Editing a minibinder against a bacterial cyclophilin-like domain-containing protein

The target was a cyclophilin-like domain-containing protein from bacteria.

Target sequence: MIKDMQIDGTVLDVEWENNNTVKELKEELKQGEVTIQLSKYSDFEQVGELGKTYSSSDKRITAEAGDIMLYSGNKIVVFYGANTWEYTRIGKIKNLSKEEIKRLLSNSDVVLKIKME

Starting binder sequence: DDLEDAIERIVNAGRAGELDIDDLAELLREAQQDIGEILQAYRRGSRRARRIDRRRLRRERRRAVELLEIPGLPEMQADRIRNIISAYDEILQ

Every structure and outcome here is a computational prediction, not a laboratory measurement.

Mutant 1. The binder received M76Y/N83M, and the predicted outcome for binding was an improvement. In helix 5, M76 had rested against the target's Y41, V47 and K75. Tyrosine kept these neighbors, reached Y71 and E45, and hydrogen-bonded to E45, plausibly because a ring with a hydroxyl suits this partly polar patch. M83 gave up asparagine's hydrogen bonds to target Y71 and S72 and leaned on W85. Either edit could have supplied the gain, and the pair became the parent sequence, the basis for further edits and comparisons.

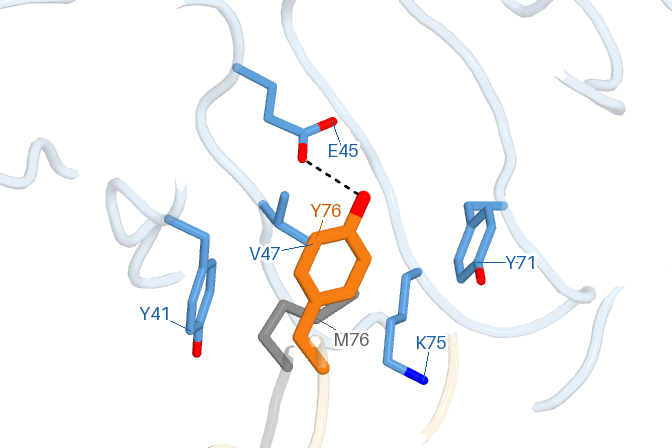
M76Y beside target Y41, E45, V47, Y71 and K75, with the old side chain gray, the new one orange and target residues blue. Each close-up shows one of several predicted models, with close polar atoms joined by dashes; only those that persist from model to model count as bonds in the text.

Mutant 2. Predicted affinity after A25S/E37Q stood about level with that of the parent sequence. In helix 2, serine preserved alanine's contact with target S42 and added a hydrogen bond, while residue 37 only grazed target R60 before and after. A surface hydrogen bond may merely replace one to water. Neither edit was kept.

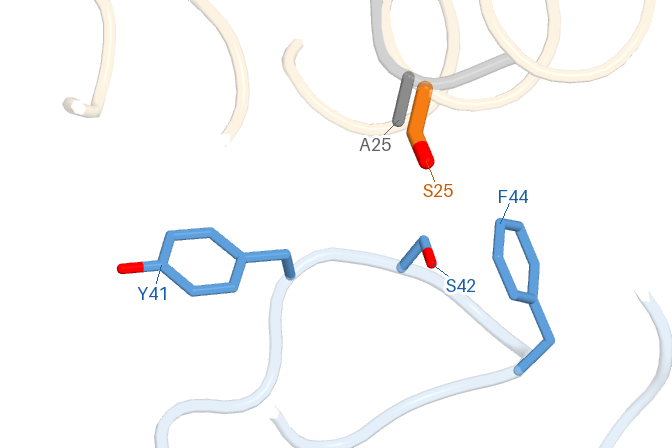
A25S near target Y41, S42 and F44.

Mutant 3. As a result of Q32V/Y76S, much predicted affinity was lost. The model could not place the binder reliably. In the parent sequence, Q32 of helix 2 had hydrogen-bonded to target N83 and lain against W85. Valine's side chain cannot form that bond, and serine is too small to cover the patch under Y76, so either edit could have been responsible. Both were discarded.

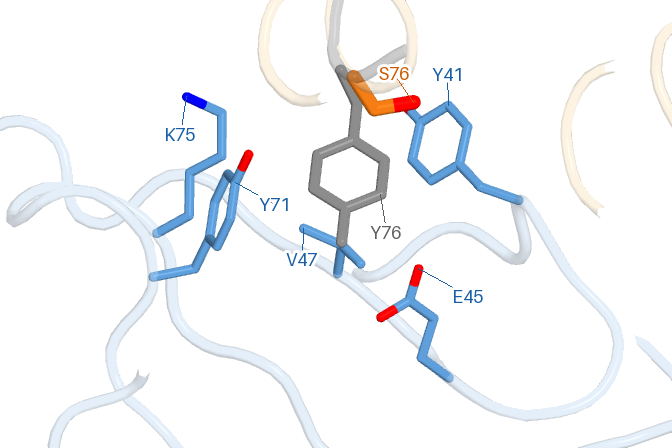
Y76S, laid onto the earlier design's pose, with target Y41, E45, V47, Y71 and K75.

Mutant 4. The edits I7V/Q40R were made, and predicted binding declined steeply. No dependable complex emerged. Binder I7, in helix 1, had no lasting contact with the target, whereas Q40, in helix 2, had rested against target R60. Repulsion between arginines was a plausible cause, though an effect of V7 on the binder's fold was not excluded. The parent sequence stayed.

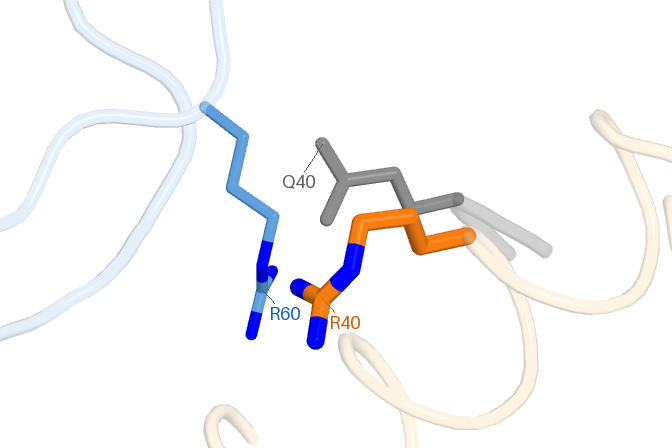
Q40R beside target R60.

Mutant 5. After A25G/Q32Y/P74L, predicted affinity stood far below that of the parent sequence. The binder's placement became uncertain. Glycine removed the methyl group touching target S42, tyrosine put a bulky ring where glutamine had bonded to target N83, and leucine replaced a rigid loop proline next to target Y41. Any of these could have unsettled the complex, and none was retained.

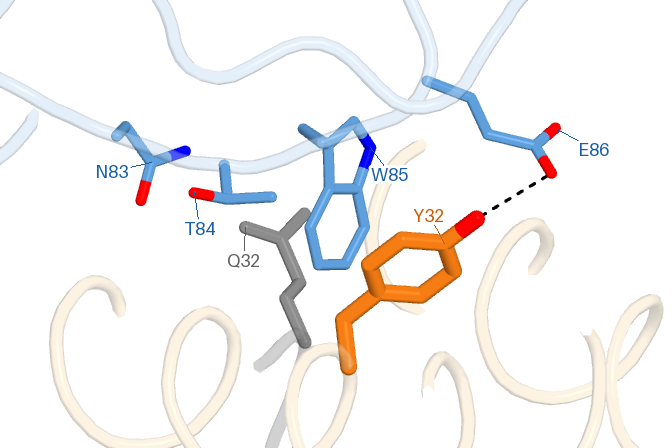
Q32Y with target N83, T84, W85 and E86.

Mutant 6. Q77D brought a large gain in predicted affinity. In helix 5, glutamine had hydrogen-bonded to the backbone of target Y41. The shorter aspartate both hydrogen-bonded to Y41 and nestled against it. Binder A25 now touched Y41 too, and binder R29 formed a salt bridge with target D43, although binder D79 came near the like-charged target E49. The shorter side chain may have let both helices seat better. This lone edit entered the parent sequence.

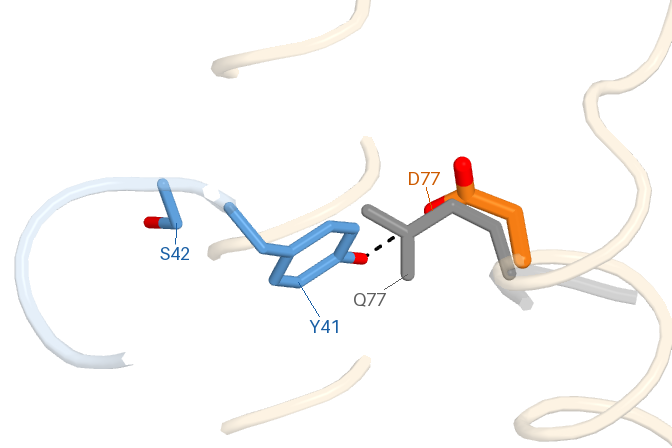
Q77D next to target Y41 and S42.

Mutant 7. With Q40L/M83Q/I84D, the predicted outcome was a severe decline in binding. L40 scarcely reached target R60, where glutamine had rested. Q83 stayed against target Y71 and W85 and hydrogen-bonded to S72, but D84 largely lost isoleucine's contact with W85. Binder Q32 also lost its bond to target N83. Putting a charge in place of a nonpolar group beside tryptophan was probably costly, though the edit was not isolated. All were dropped.

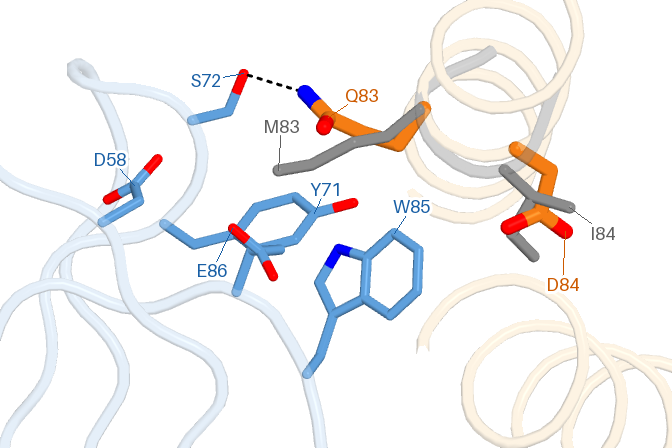
M83Q/I84D among target D58, Y71, S72, W85 and E86.

Mutant 8. Affinity after Q32E/E37D/A64L was predicted to exceed that of the parent sequence. E32 preserved glutamine's hydrogen bond to target N83 and its contact with W85. D37 formed a salt bridge with target R60, which the longer glutamate had only brushed. Binder G36 gained a backbone hydrogen bond to R60, and binder M83 reached target E86. Position 64, in helix 4, remained without steady target contact. The credit could not be divided, and all three edits were carried forward.

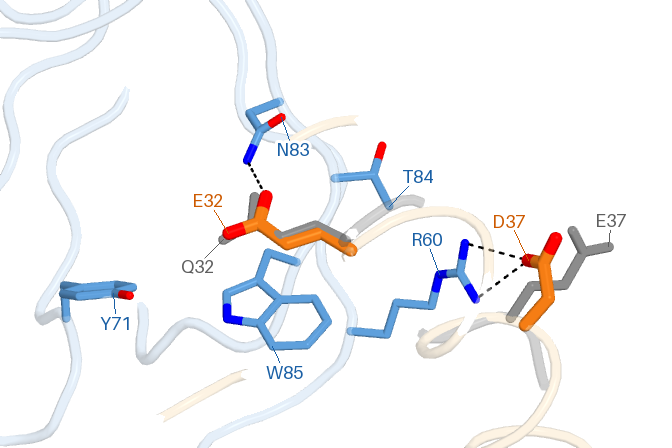
Q32E/E37D with target R60, Y71, N83, T84 and W85.

Mutant 9. R29Y/D37Y caused a heavy loss of predicted affinity. Binder R29 had paired with target D43 and lain along F44, but tyrosine touched target N83 instead. Y37 gave up the salt bridge to target R60. Binder Q33 gained a hydrogen bond to the backbone of target T84, and binder Q40 settled against R60, yet these apparently could not make up for the missing charge pairs. The mutant was set aside.

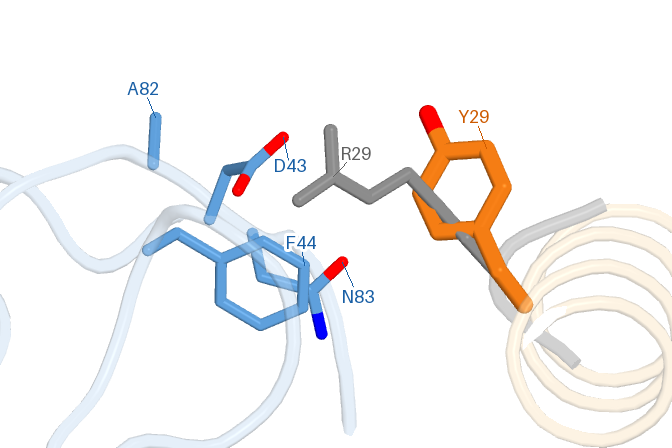
R29Y near target D43, F44, A82 and N83.

Mutant 10. The binder was given E32L/R43Y, and the result was a sharp decline in predicted binding. The model found no convincing arrangement of the two proteins. Leucine could not reproduce E32's hydrogen bond to target N83, and tyrosine lacked the charge with which binder R43 had paired with target E86. Either loss might have sufficed, and neither edit was adopted.

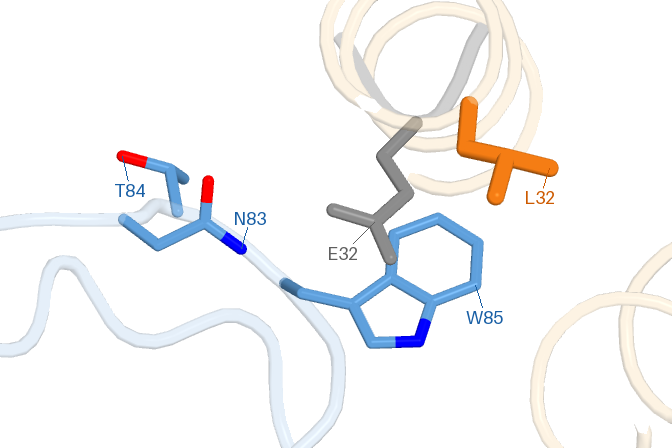
E32L, laid onto the earlier design's pose, with target N83, T84 and W85.

Mutant 11. Predicted affinity after A25D fell below that of the parent sequence. Alanine had sat against target Y41. Aspartate lost that contact and hydrogen-bonded to target S42, as binder R29 now did too. Since serine had been tolerated here in mutant 2, the likely trouble was aspartate's extra size or its charge near target D43, rather than polarity itself. Alanine stayed.

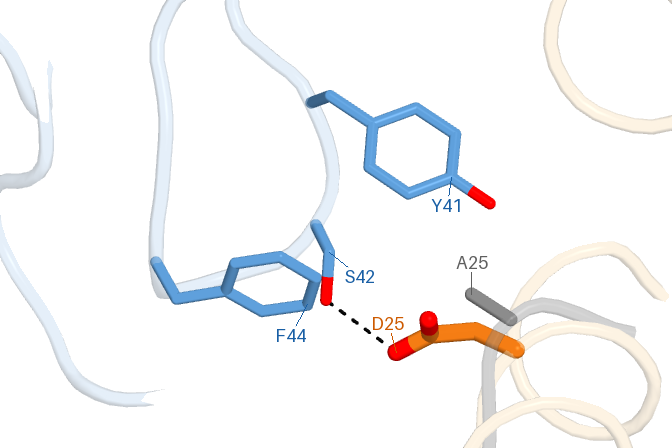
A25D near target Y41, S42 and F44.

Mutant 12. As a result of R29Y/E32K/I84M, predicted affinity was greatly reduced. No trustworthy binding mode was found. Y29 again removed the charge facing target D43, K32 replaced a hydrogen-bond acceptor with a positive donor beside target N83, and M84 altered a contact with target W85. R29Y had also been present in mutant 9, but never alone, so the cause remained open. Nothing was carried forward.

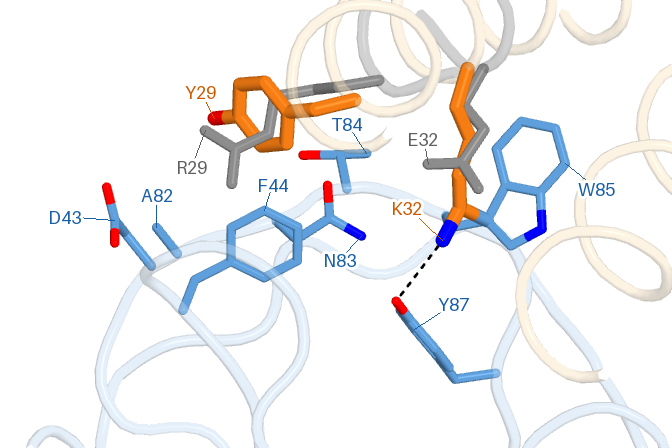
R29Y/E32K with target D43, F44, A82, N83, T84, W85 and Y87.

Mutant 13. The single edit Q40E was made, and predicted binding was essentially unchanged. Glutamine had by now only skimmed target R60, whereas glutamate formed a salt bridge with it. Binder R80 also gained contact with target Y71. Binder D37 already paired with R60 in the parent sequence, so another acid may have had little to add. The edit was not kept.

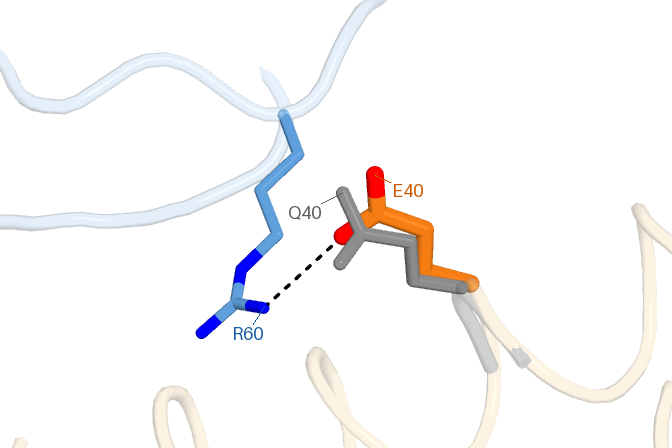
Q40E beside target R60.

Mutant 14. After D37E/D79N, predicted affinity stood roughly level with that of the parent sequence. E37 lost the salt bridge to target R60. In helix 5, N79 gave up aspartate's salt bridge to target K75, but escaped the like charge of E49 and hydrogen-bonded to S72. Binder R80 again touched target Y71. Gains and losses may have cancelled, or neither bridge mattered much. The parent sequence was unchanged.

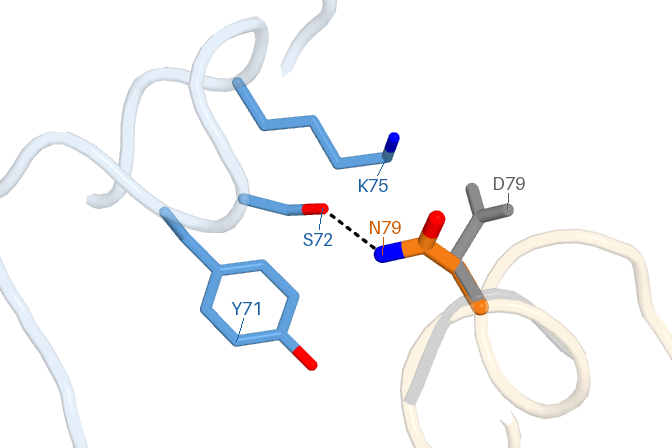
D79N with target Y71, S72 and K75.

Mutant 15. Through Q40E/D77Y/R80Y, a great deal of predicted affinity was lost. The model could not settle on a complex. Q40E alone had been harmless, which pointed to the new tyrosines. In the parent sequence, D77 and R80 both hydrogen-bonded to target Y41 and pressed against it, and bulky rings probably crowded that site. The edits were discarded.

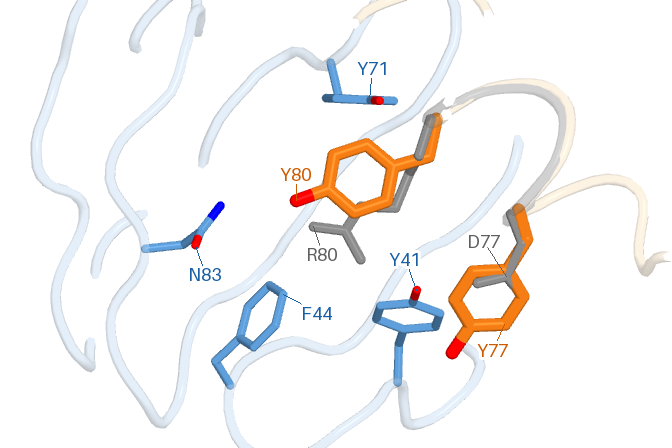
D77Y/R80Y, laid onto the earlier design's pose, with target Y41, F44, Y71 and N83.

Mutant 16. The binder received E66A/D79N/R80K, and the predicted outcome was a decline in binding. Position 66, in helix 4, had no steady target contact either way, and N79 again exchanged target K75 for S72. K80 still touched target Y41 but lost arginine's hydrogen bond, while binder M83 slipped away from target E86. Because D79N had been tolerated in mutant 14, R80K was the likeliest cause, though unproven. None was retained.

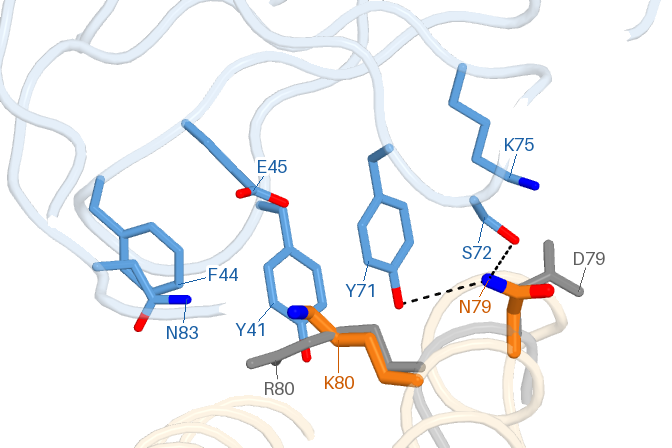
D79N/R80K among target Y41, F44, E45, Y71, S72, K75 and N83.

Mutant 17. Predicted affinity after E32R/R80I/A87L lay far below that of the parent sequence. R32 and I80 still touched target W85 and Y41, respectively, but the hydrogen bonds to target N83 and Y41 were gone. L87 met W85 more fully than alanine had. Binder R29 and R43 lost their salt bridges, and binder Y76 drew back from target E45. New contacts from binder A25 to target S42 and binder Q33 to target R60 suggested a shifted, poorer fit. The mutant was dropped.

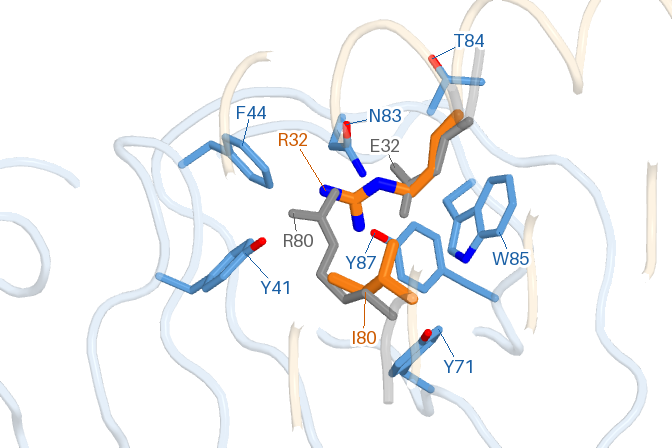
E32R/R80I with target Y41, F44, Y71, N83, T84, W85 and Y87.

Mutant 18. Y76Q/M83W led to a large loss of predicted affinity. The binder had no reliable position on the target. Glutamine removed the ring that had spanned target Y41, V47 and Y71, while tryptophan may have been too bulky for the space M83 occupied among target Y71, S72, W85 and E86. Their effects could not be separated, and neither was kept.

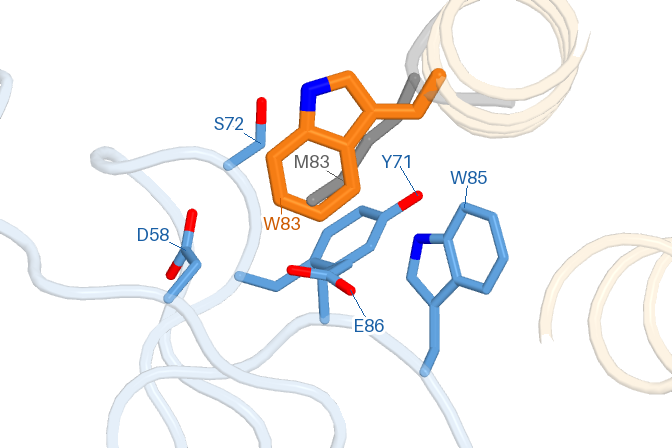
M83W among target D58, Y71, S72, W85 and E86.

The best design overall was mutant 8, which carried Q32E/E37D/A64L/M76Y/Q77D/N83M. Its interface was modelled with confidence, and its predicted binding was far better than that of the starting binder.

Final binder sequence: DDLEDAIERIVNAGRAGELDIDDLAELLREAEQDIGDILQAYRRGSRRARRIDRRRLRRERRRLVELLEIPGLPEYDADRIRMIISAYDEILQ

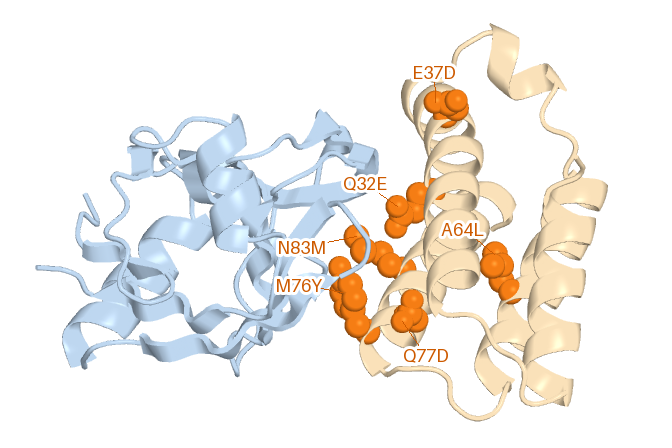
The whole final complex, with the target pale blue, the binder pale orange and the side chains that differ from the start as orange spheres.

The predictions favored a binder whose helices 2 and 5 closed around the target's Y41 and W85. Near Y41, they favored a small, uncharged residue at binder position 25, tyrosine at 76, aspartate at 77 and arginine at 80. Aspartate at 77 had the clearest support, since it gave a large predicted gain alone. Near W85, they favored nonpolar side chains at binder I35, M83 and I84, and glutamate or glutamine at 32 to hydrogen-bond with target N83.

Around these contacts, the favored design matched charges: binder R29 with target D43, binder R43 with target E86, and binder D37 with target R60. Binder positions 37 and 79 allowed some substitution, and an extra acid at 40 added nothing.

The predictions argued against aspartate at binder position 25 and, less firmly because the edits came in groups, against nonpolar, aromatic or positive residues at 32, arginine at 40, a charge at 84, and tyrosine in place of R29 or R43. The same caution applied to losing the ring at 76, replacing R80, or putting bulky rings at 77 or 83. New hydrogen bonds and salt bridges did not by themselves ensure better predicted binding, and the favored designs preserved the close fit around Y41 and W85.